Client: The target is sulfite reductase from Alphaproteobacteria: MAKAFVTQIVSANDLMEGDVVYLTTAKTWSRDIDVASIADTPEQAETLLAIGEAQQEIIVGAYLIEIERLENGDLKPLHFREKYRLHGPSFDYLAQPIIPSNTSSGV

My starting minibinder is: SSELLESLKEKFNMIKAQLKRILKNIDKLLERLEENEGKEGAEELEKEIYDAYVEYRNVVKELRKVKKEIQEAEAQQ

Computed backbone of the complex, before any changes:
């Protein structure tokens, strides 16, 4: 009666920057999914989620996402919503200043 | 002074809750979009999702502003 557990990681949005981040084994947050801390059991998933949820000063909207481990060791989200969240209406270019930054260091 | 700082911290927390609600709304819209892929109304859903992300970005800007106000109020103490 055992069901196969799908591997999971914790994702959230950076509170002050708004972009998608993943919980690492160092209990920090990275934009690089490949360094995410992996849960292979429901108990590990609950533990990781609690760690993420406790960091309310840094992130918002912590939740578990299902991932696929590729043969080369890379991680890939399984579901449409997570792929879209990264690549749909790109949050990165929405974070740009509305007022042109002609005096910024980005020249 | 002390009342202002407490009021600003409450506002900060309310804005954080608003960000969570926007993210949940985006999640629901994305579920609908996945179910309606290639159907009539998908373009309207994409617009709604885009608008929700614009709203999210604007609310993050408000959060940053309130954070600065809190820091300024704390510096006066």
């Amino acid at each position: 009666m055992a069901k196969a557990f799908v591997t999971q990681i914790v994702s959230a949005n950076d509170l002050m920057e708004g972009d998608v981040v993943y919980l690492t084994t160092a209990k920090t947050w990275s934009r690089d999914i490949d360094v995410a801390s992996i849960a292979d059991t429901p108990e590990q998933a609950e533990t990781l989620l609690a760690i993420g949820e406790a960091q309310q000063e840094i992130i918002v909207g912590a939740y578990l996402i299902e991932i696929e481990r590729l043969e080369n060791g890379d991680l890939k989200p399984l579901h449409f919503r997570e792929k879209y969240r990264l690549h749909g209406p790109s949050f990165d270019y929405l974070a740009q200043p509305i007022i042109p930054s002609n005096t910024s260091s980005g020249v | 002074s002390s009342e202002l700082l407490e009021s600003l911290k409450e506002k900060f927390n309310m804005i954080k809750a608003q960000l969570k609600r926007i993210l949940k709304n985006i999640d629901k819209l994305l579920e609908r979009l996945e179910e309606n892929e290639g159907k009539e109304g998908a373009e309207e859903l994409e617009k709604e999702i885009y608008d929700a992300y614009v709203e999210y970005r604007n609310v993050v800007k408000e959060l940053r502003k309130v954070k600065k106000e809190i820091q300024e109020a704390e510096a006066q103490q």

Consultant: None of these binders has been made or assayed, so all structures and binding effects are predictions.

Client: Is the interaction with the target likely to be reinforced by D27E+E34K?

Consultant: No, likely badly undermined. In the parent sequence, D27 grazes target R81 and E34 rests against target F80. The mutant cannot be placed reliably on the target. Reversing a charge near that arginine may be responsible.

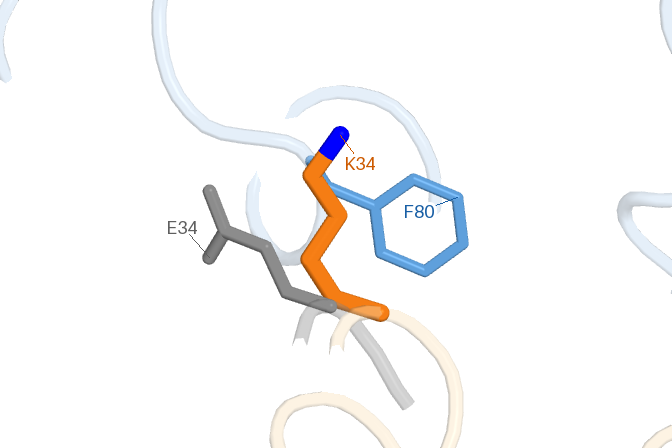
E34K beside target F80, with the old side chain gray, the new one orange and target residues blue. These views use one predicted model apiece and draw its polar contacts as dashes; a bond that most other predictions lack is treated as absent in the text.

Client: I only have budget for mutants that improve binding. Does L30F+R64M qualify?

Consultant: It doesn't; predicted binding falls sharply, leaving no credible pose. Phenylalanine may be too bulky for the place L30 fills against target R81 and Y84, and methionine cannot reproduce R64's salt bridge to target E17.

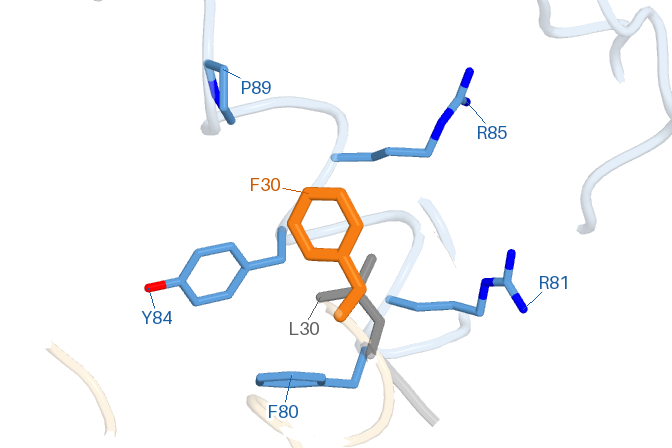
L30F among target F80, R81, Y84 and R85.

Client: Does the binder bind better with Y56L+K67Y?

Consultant: No, it is predicted to be much worse. Binder Y56 originally lies against target G18, and K67 against target M16; the mutant's placement is uncertain. Glycine leaves the backbone exposed, which may suit a flat ring better than leucine.

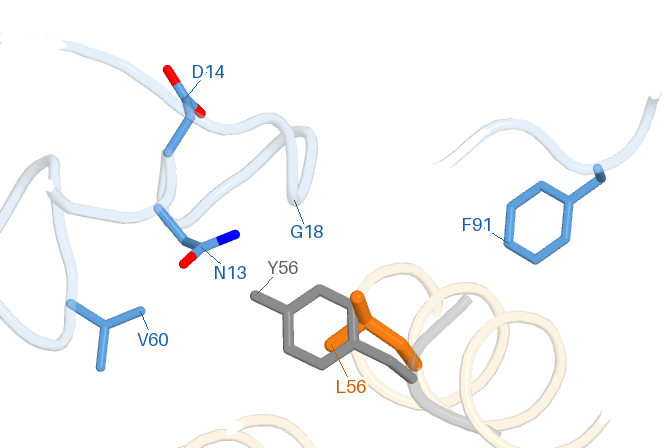
Y56L near target D14, G18 and F91.

Client: Would D27M+Y56P be a stronger or a weaker candidate?

Consultant: Weaker, the predictions suggest. M27 reaches target Y63, while position 56 trades target G18 for F91. The binder shifts, bringing its L19 and L23 against that same ring. Proline may distort the second helix enough to outweigh these new contacts.

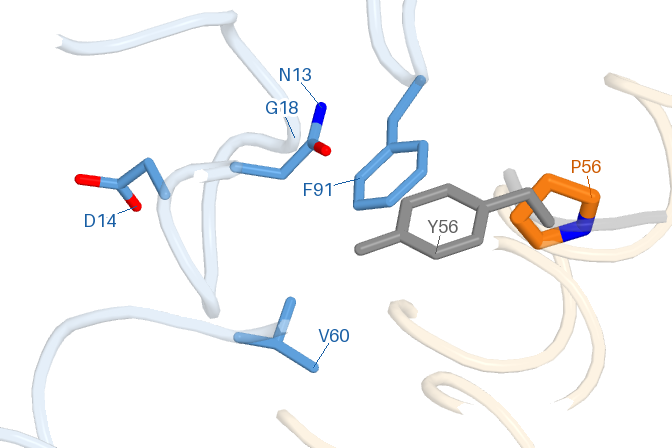
Y56P with target G18 and F91.

Client: If you tried E46K+R64L, what outcome would you anticipate?

Consultant: A steep decline. Position 46 only skims the target either way. L64 still touches target M16 but loses arginine's hydrogen bond to that backbone and its salt bridge to target E17. Those bonds may steady the wider interface, since binder F12 and K16 also release target L15.

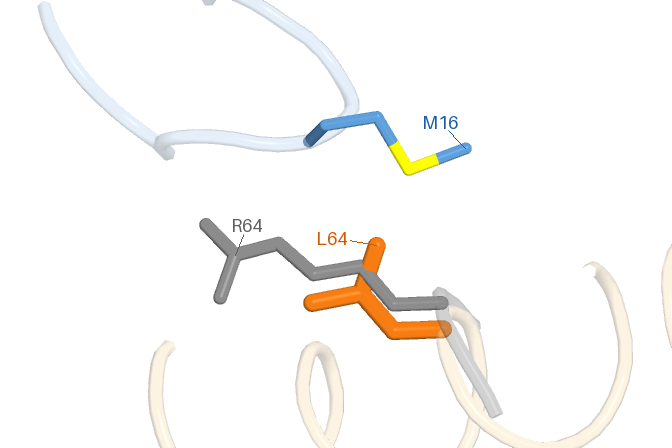
R64L beside target M16, with the old binder overlaid on the new pose.

Client: Is L33I+I49V likely to reinforce the interaction?

Consultant: No, it is likely left about as is. Position 33 keeps target Y84 but loses F80, and the shorter V49 no longer reaches that tyrosine. These positions appear to tolerate modest hydrophobic swaps.

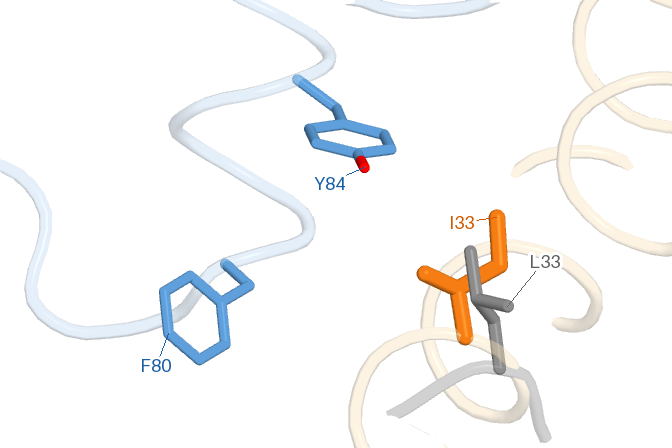
L33I next to target F80 and Y84.

Client: Does F12M+Y56T qualify for my budget?

Consultant: It doesn't; expected binding drops a long way, and no reliable pose emerges. The binder gives up the rings that cover target L15 and G18, and either loss could be the cause.

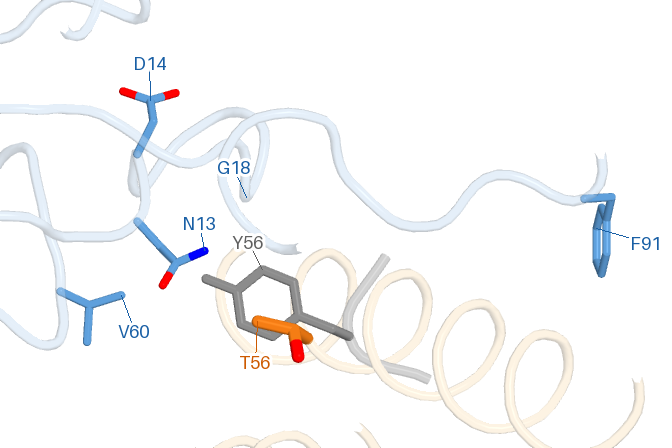
Y56T near target N13, D14 and G18.

Client: Does the binder hold the target better with D27R?

Consultant: Yes, predicted binding is better, and this becomes the parent sequence. Where aspartate only brushes target R81, arginine hydrogen-bonds to the backbone of target G61 and lies against Y63. Binder L30 also gains target R85. The longer reach apparently outweighs having that positive charge close to the new arginine.

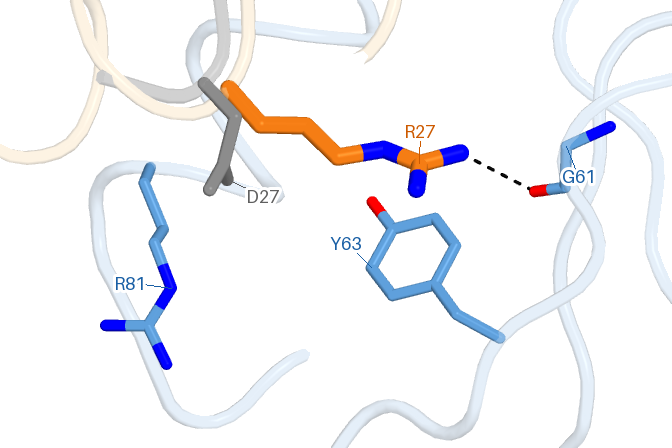
D27R with target G61, Y63 and R81.

Client: Would E43P+Y50K make a stronger or a weaker candidate?

Consultant: Stronger, by prediction, so both substitutions join the parent sequence. In the second helix, position 43 has no lasting target contact before or after, while position 50 keeps target Y93 and loses L94. The contacts don't explain the gain.

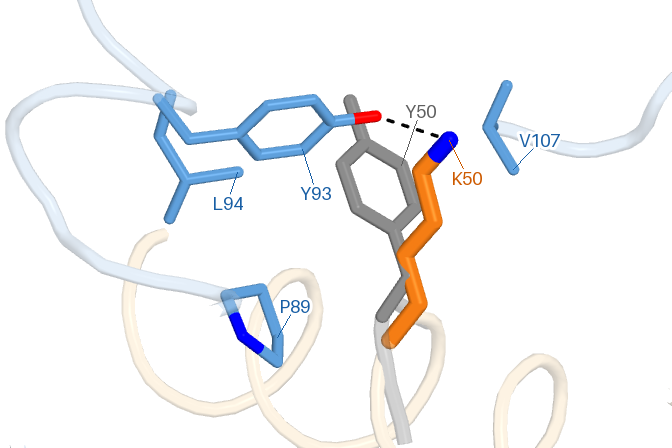
Y50K near target Y93 and L94.

Client: What would you anticipate from F12H+L33S?

Consultant: A large decline. Position 12 loses its faint touch on target L15 and M16, and position 33 keeps target Y84 but loses F80. Isoleucine loses that contact harmlessly, so the trouble may be serine's small, polar side chain, the histidine, or both.

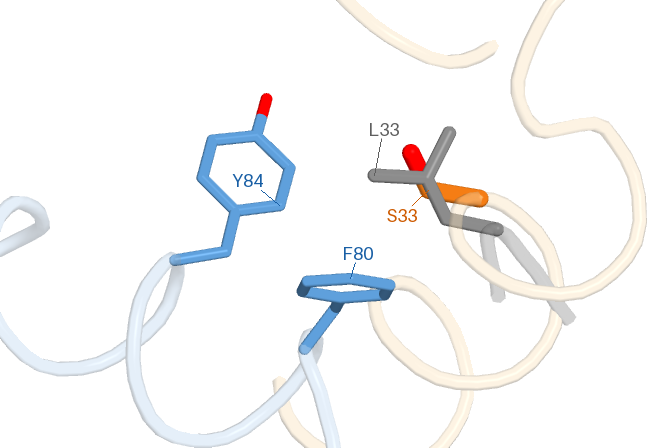
L33S beside target F80 and Y84.

Client: Is the interaction likely to be reinforced by E34L?

Consultant: No, likely severely undermined. In the current parent sequence, E34 forms a salt bridge with target R81 and hydrogen-bonds to its backbone. Leucine retains only the contact with target F80. As a lone substitution, this argues that the carboxylate matters.

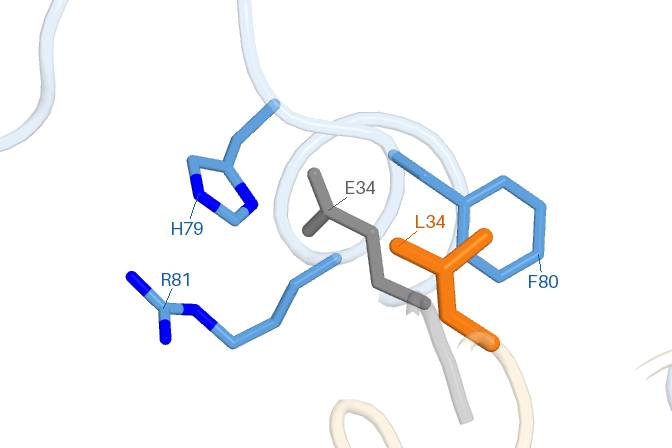
E34L with target H79, F80 and R81.

Client: Does K16R earn a place in my budget?

Consultant: It doesn't; computed binding is flat. Both side chains lean on target L15 and hydrogen-bond to the backbone of target Q56, so either long, positive residue seems to serve.

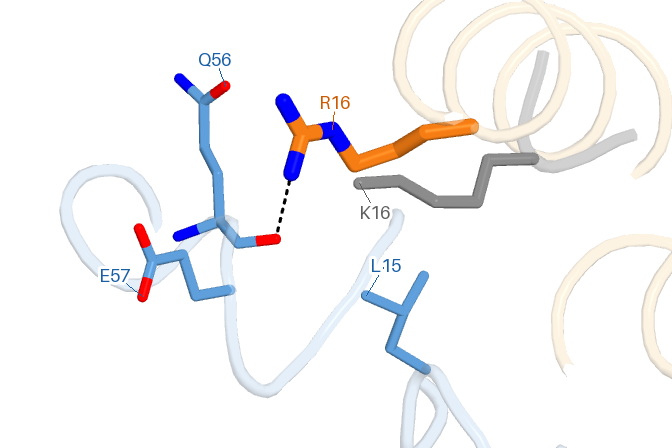
K16R near target L15, Q56 and E57.

Client: Is binding better with E34Y+R64V?

Consultant: No, it is modelled as far worse. The new residues still touch target F80 and M16, but the salt bridges to target R81 and E17 disappear, along with their backbone hydrogen bonds. The binder shifts and finds other polar contacts, which apparently cannot compensate.

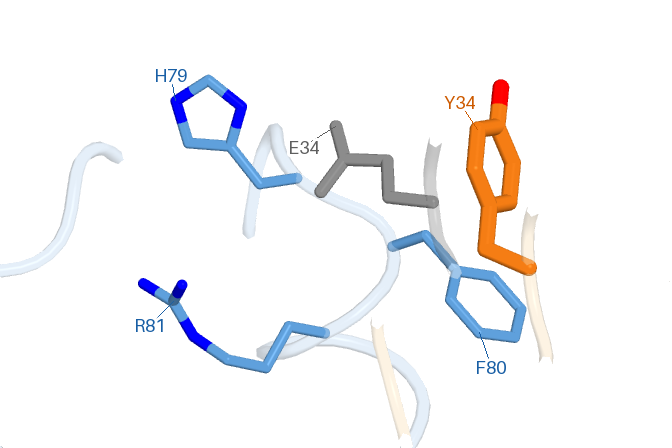
E34Y beside target H79, F80 and R81.

Client: Would R57H be a stronger or a weaker candidate?

Consultant: Neither; it is predicted to be equivalent. R57 hardly meets target F91, whereas histidine settles against target L94. Binder K50 meanwhile loses target Y93, so the changes may cancel.

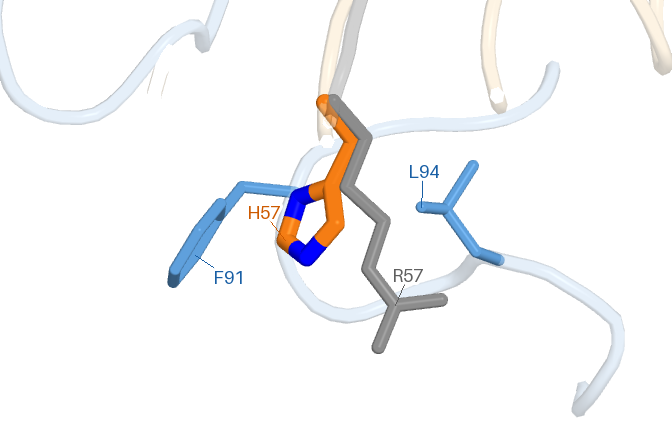
R57H with target F91 and L94.

Client: What outcome would you expect from K50Q?

Consultant: Essentially no change. Glutamine gives up lysine's contact with target Y93, suggesting that this contact contributes little.

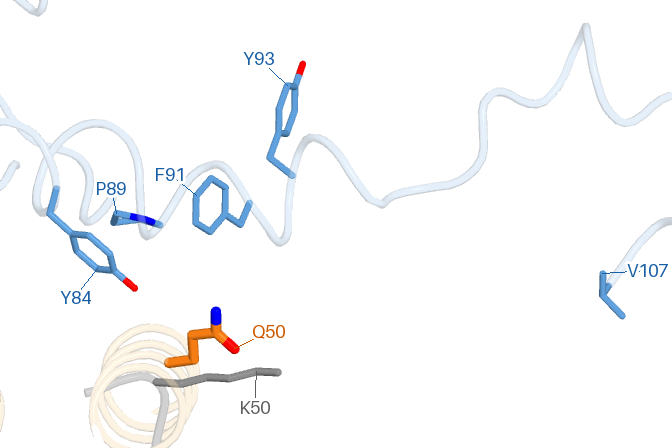
K50Q near target P89, F91 and Y93.

Client: Is K20Q+L30V likely to reinforce the interaction?

Consultant: No, likely to undermine it greatly. Position 20 stays on target V60. Position 30 keeps target Y84 but exchanges R85 for F80 and R81, and that last residue's salt bridge passes from binder E34 to E31. Disturbing E34 is a plausible cause.

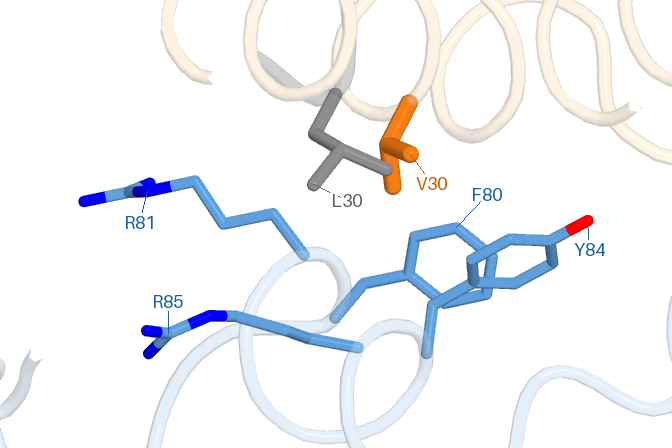
L30V among target F80, R81, Y84 and R85.

Client: On my budget, does L19I+E31Y qualify?

Consultant: It qualifies; predicted binding goes up, and both substitutions enter the parent sequence. L19 and E31 scarcely reach target L15 and R81, respectively. Now I19 sits against target V60, while Y31 lies along target R81 and hydrogen-bonds to it. Either or both could supply the gain.

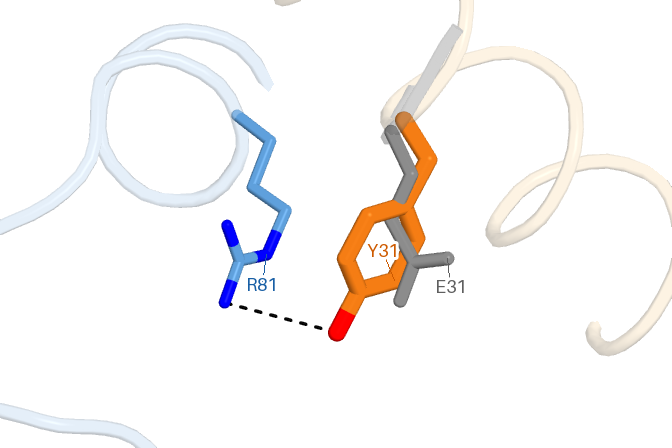
E31Y beside target R81.

Client: Does the binder bind better with L30R+E34Y?

Consultant: No, far worse in the prediction. Position 30 swaps its packing against target Y84 and R85 for a hydrogen bond from its own backbone to that tyrosine. Y34 touches target F80 and Y84 but lacks glutamate's bonds to R81. The binder shifts, pulling its I19 and L23 off target V60, perhaps because that anchor is gone.

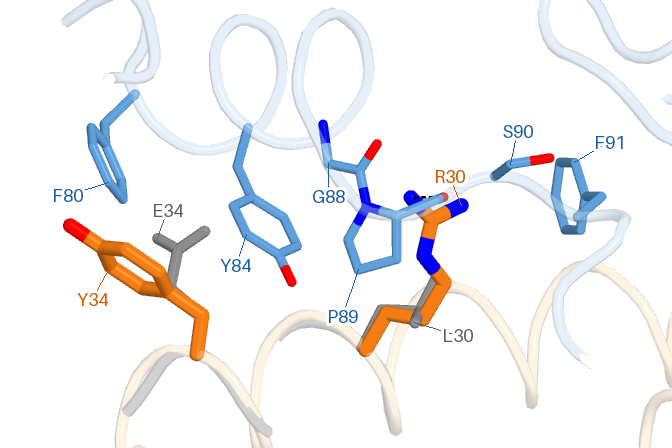
L30R+E34Y near target F80 and Y84, with the old binder overlaid on the new pose.

Client: Which design comes out best overall?

Consultant: The one carrying L19I+D27R+E31Y+E43P+Y50K, with a confidently modelled interface and far better predicted binding than the start: SSELLESLKEKFNMIKAQIKRILKNIRKLLYRLEENEGKEGAPELEKEIKDAYVEYRNVVKELRKVKKEIQEAEAQQ

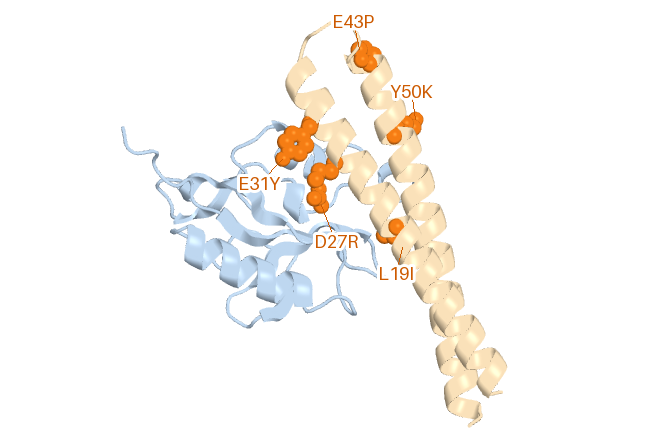
The final complex, with the target pale blue, the binder pale orange and side chains that differ from the start as orange spheres.

Client: What does this target want from a binder?

Consultant: On the first helix, the predictions favor glutamate at 34, pairing with target R81, and arginine at 27, reaching target Y63. Single substitutions support both. They also favor I19 with Y31, against target V60 and R81, though only as a pair. Around target Y84, they suggest leucine at binder position 30 and a hydrophobic residue at 33, while 16 accepts lysine or arginine.

On the second helix, they favor keeping Y56 over target G18 and R64 bonded to target M16 and E17. P43 with K50 helps for unclear reasons.

Avoid removing the binder's carboxylate at 34, and be wary of replacing its F12, L30, Y56 or R64. Every mutant altering those four is predicted to bind worse, although each carries a second substitution that could share the blame.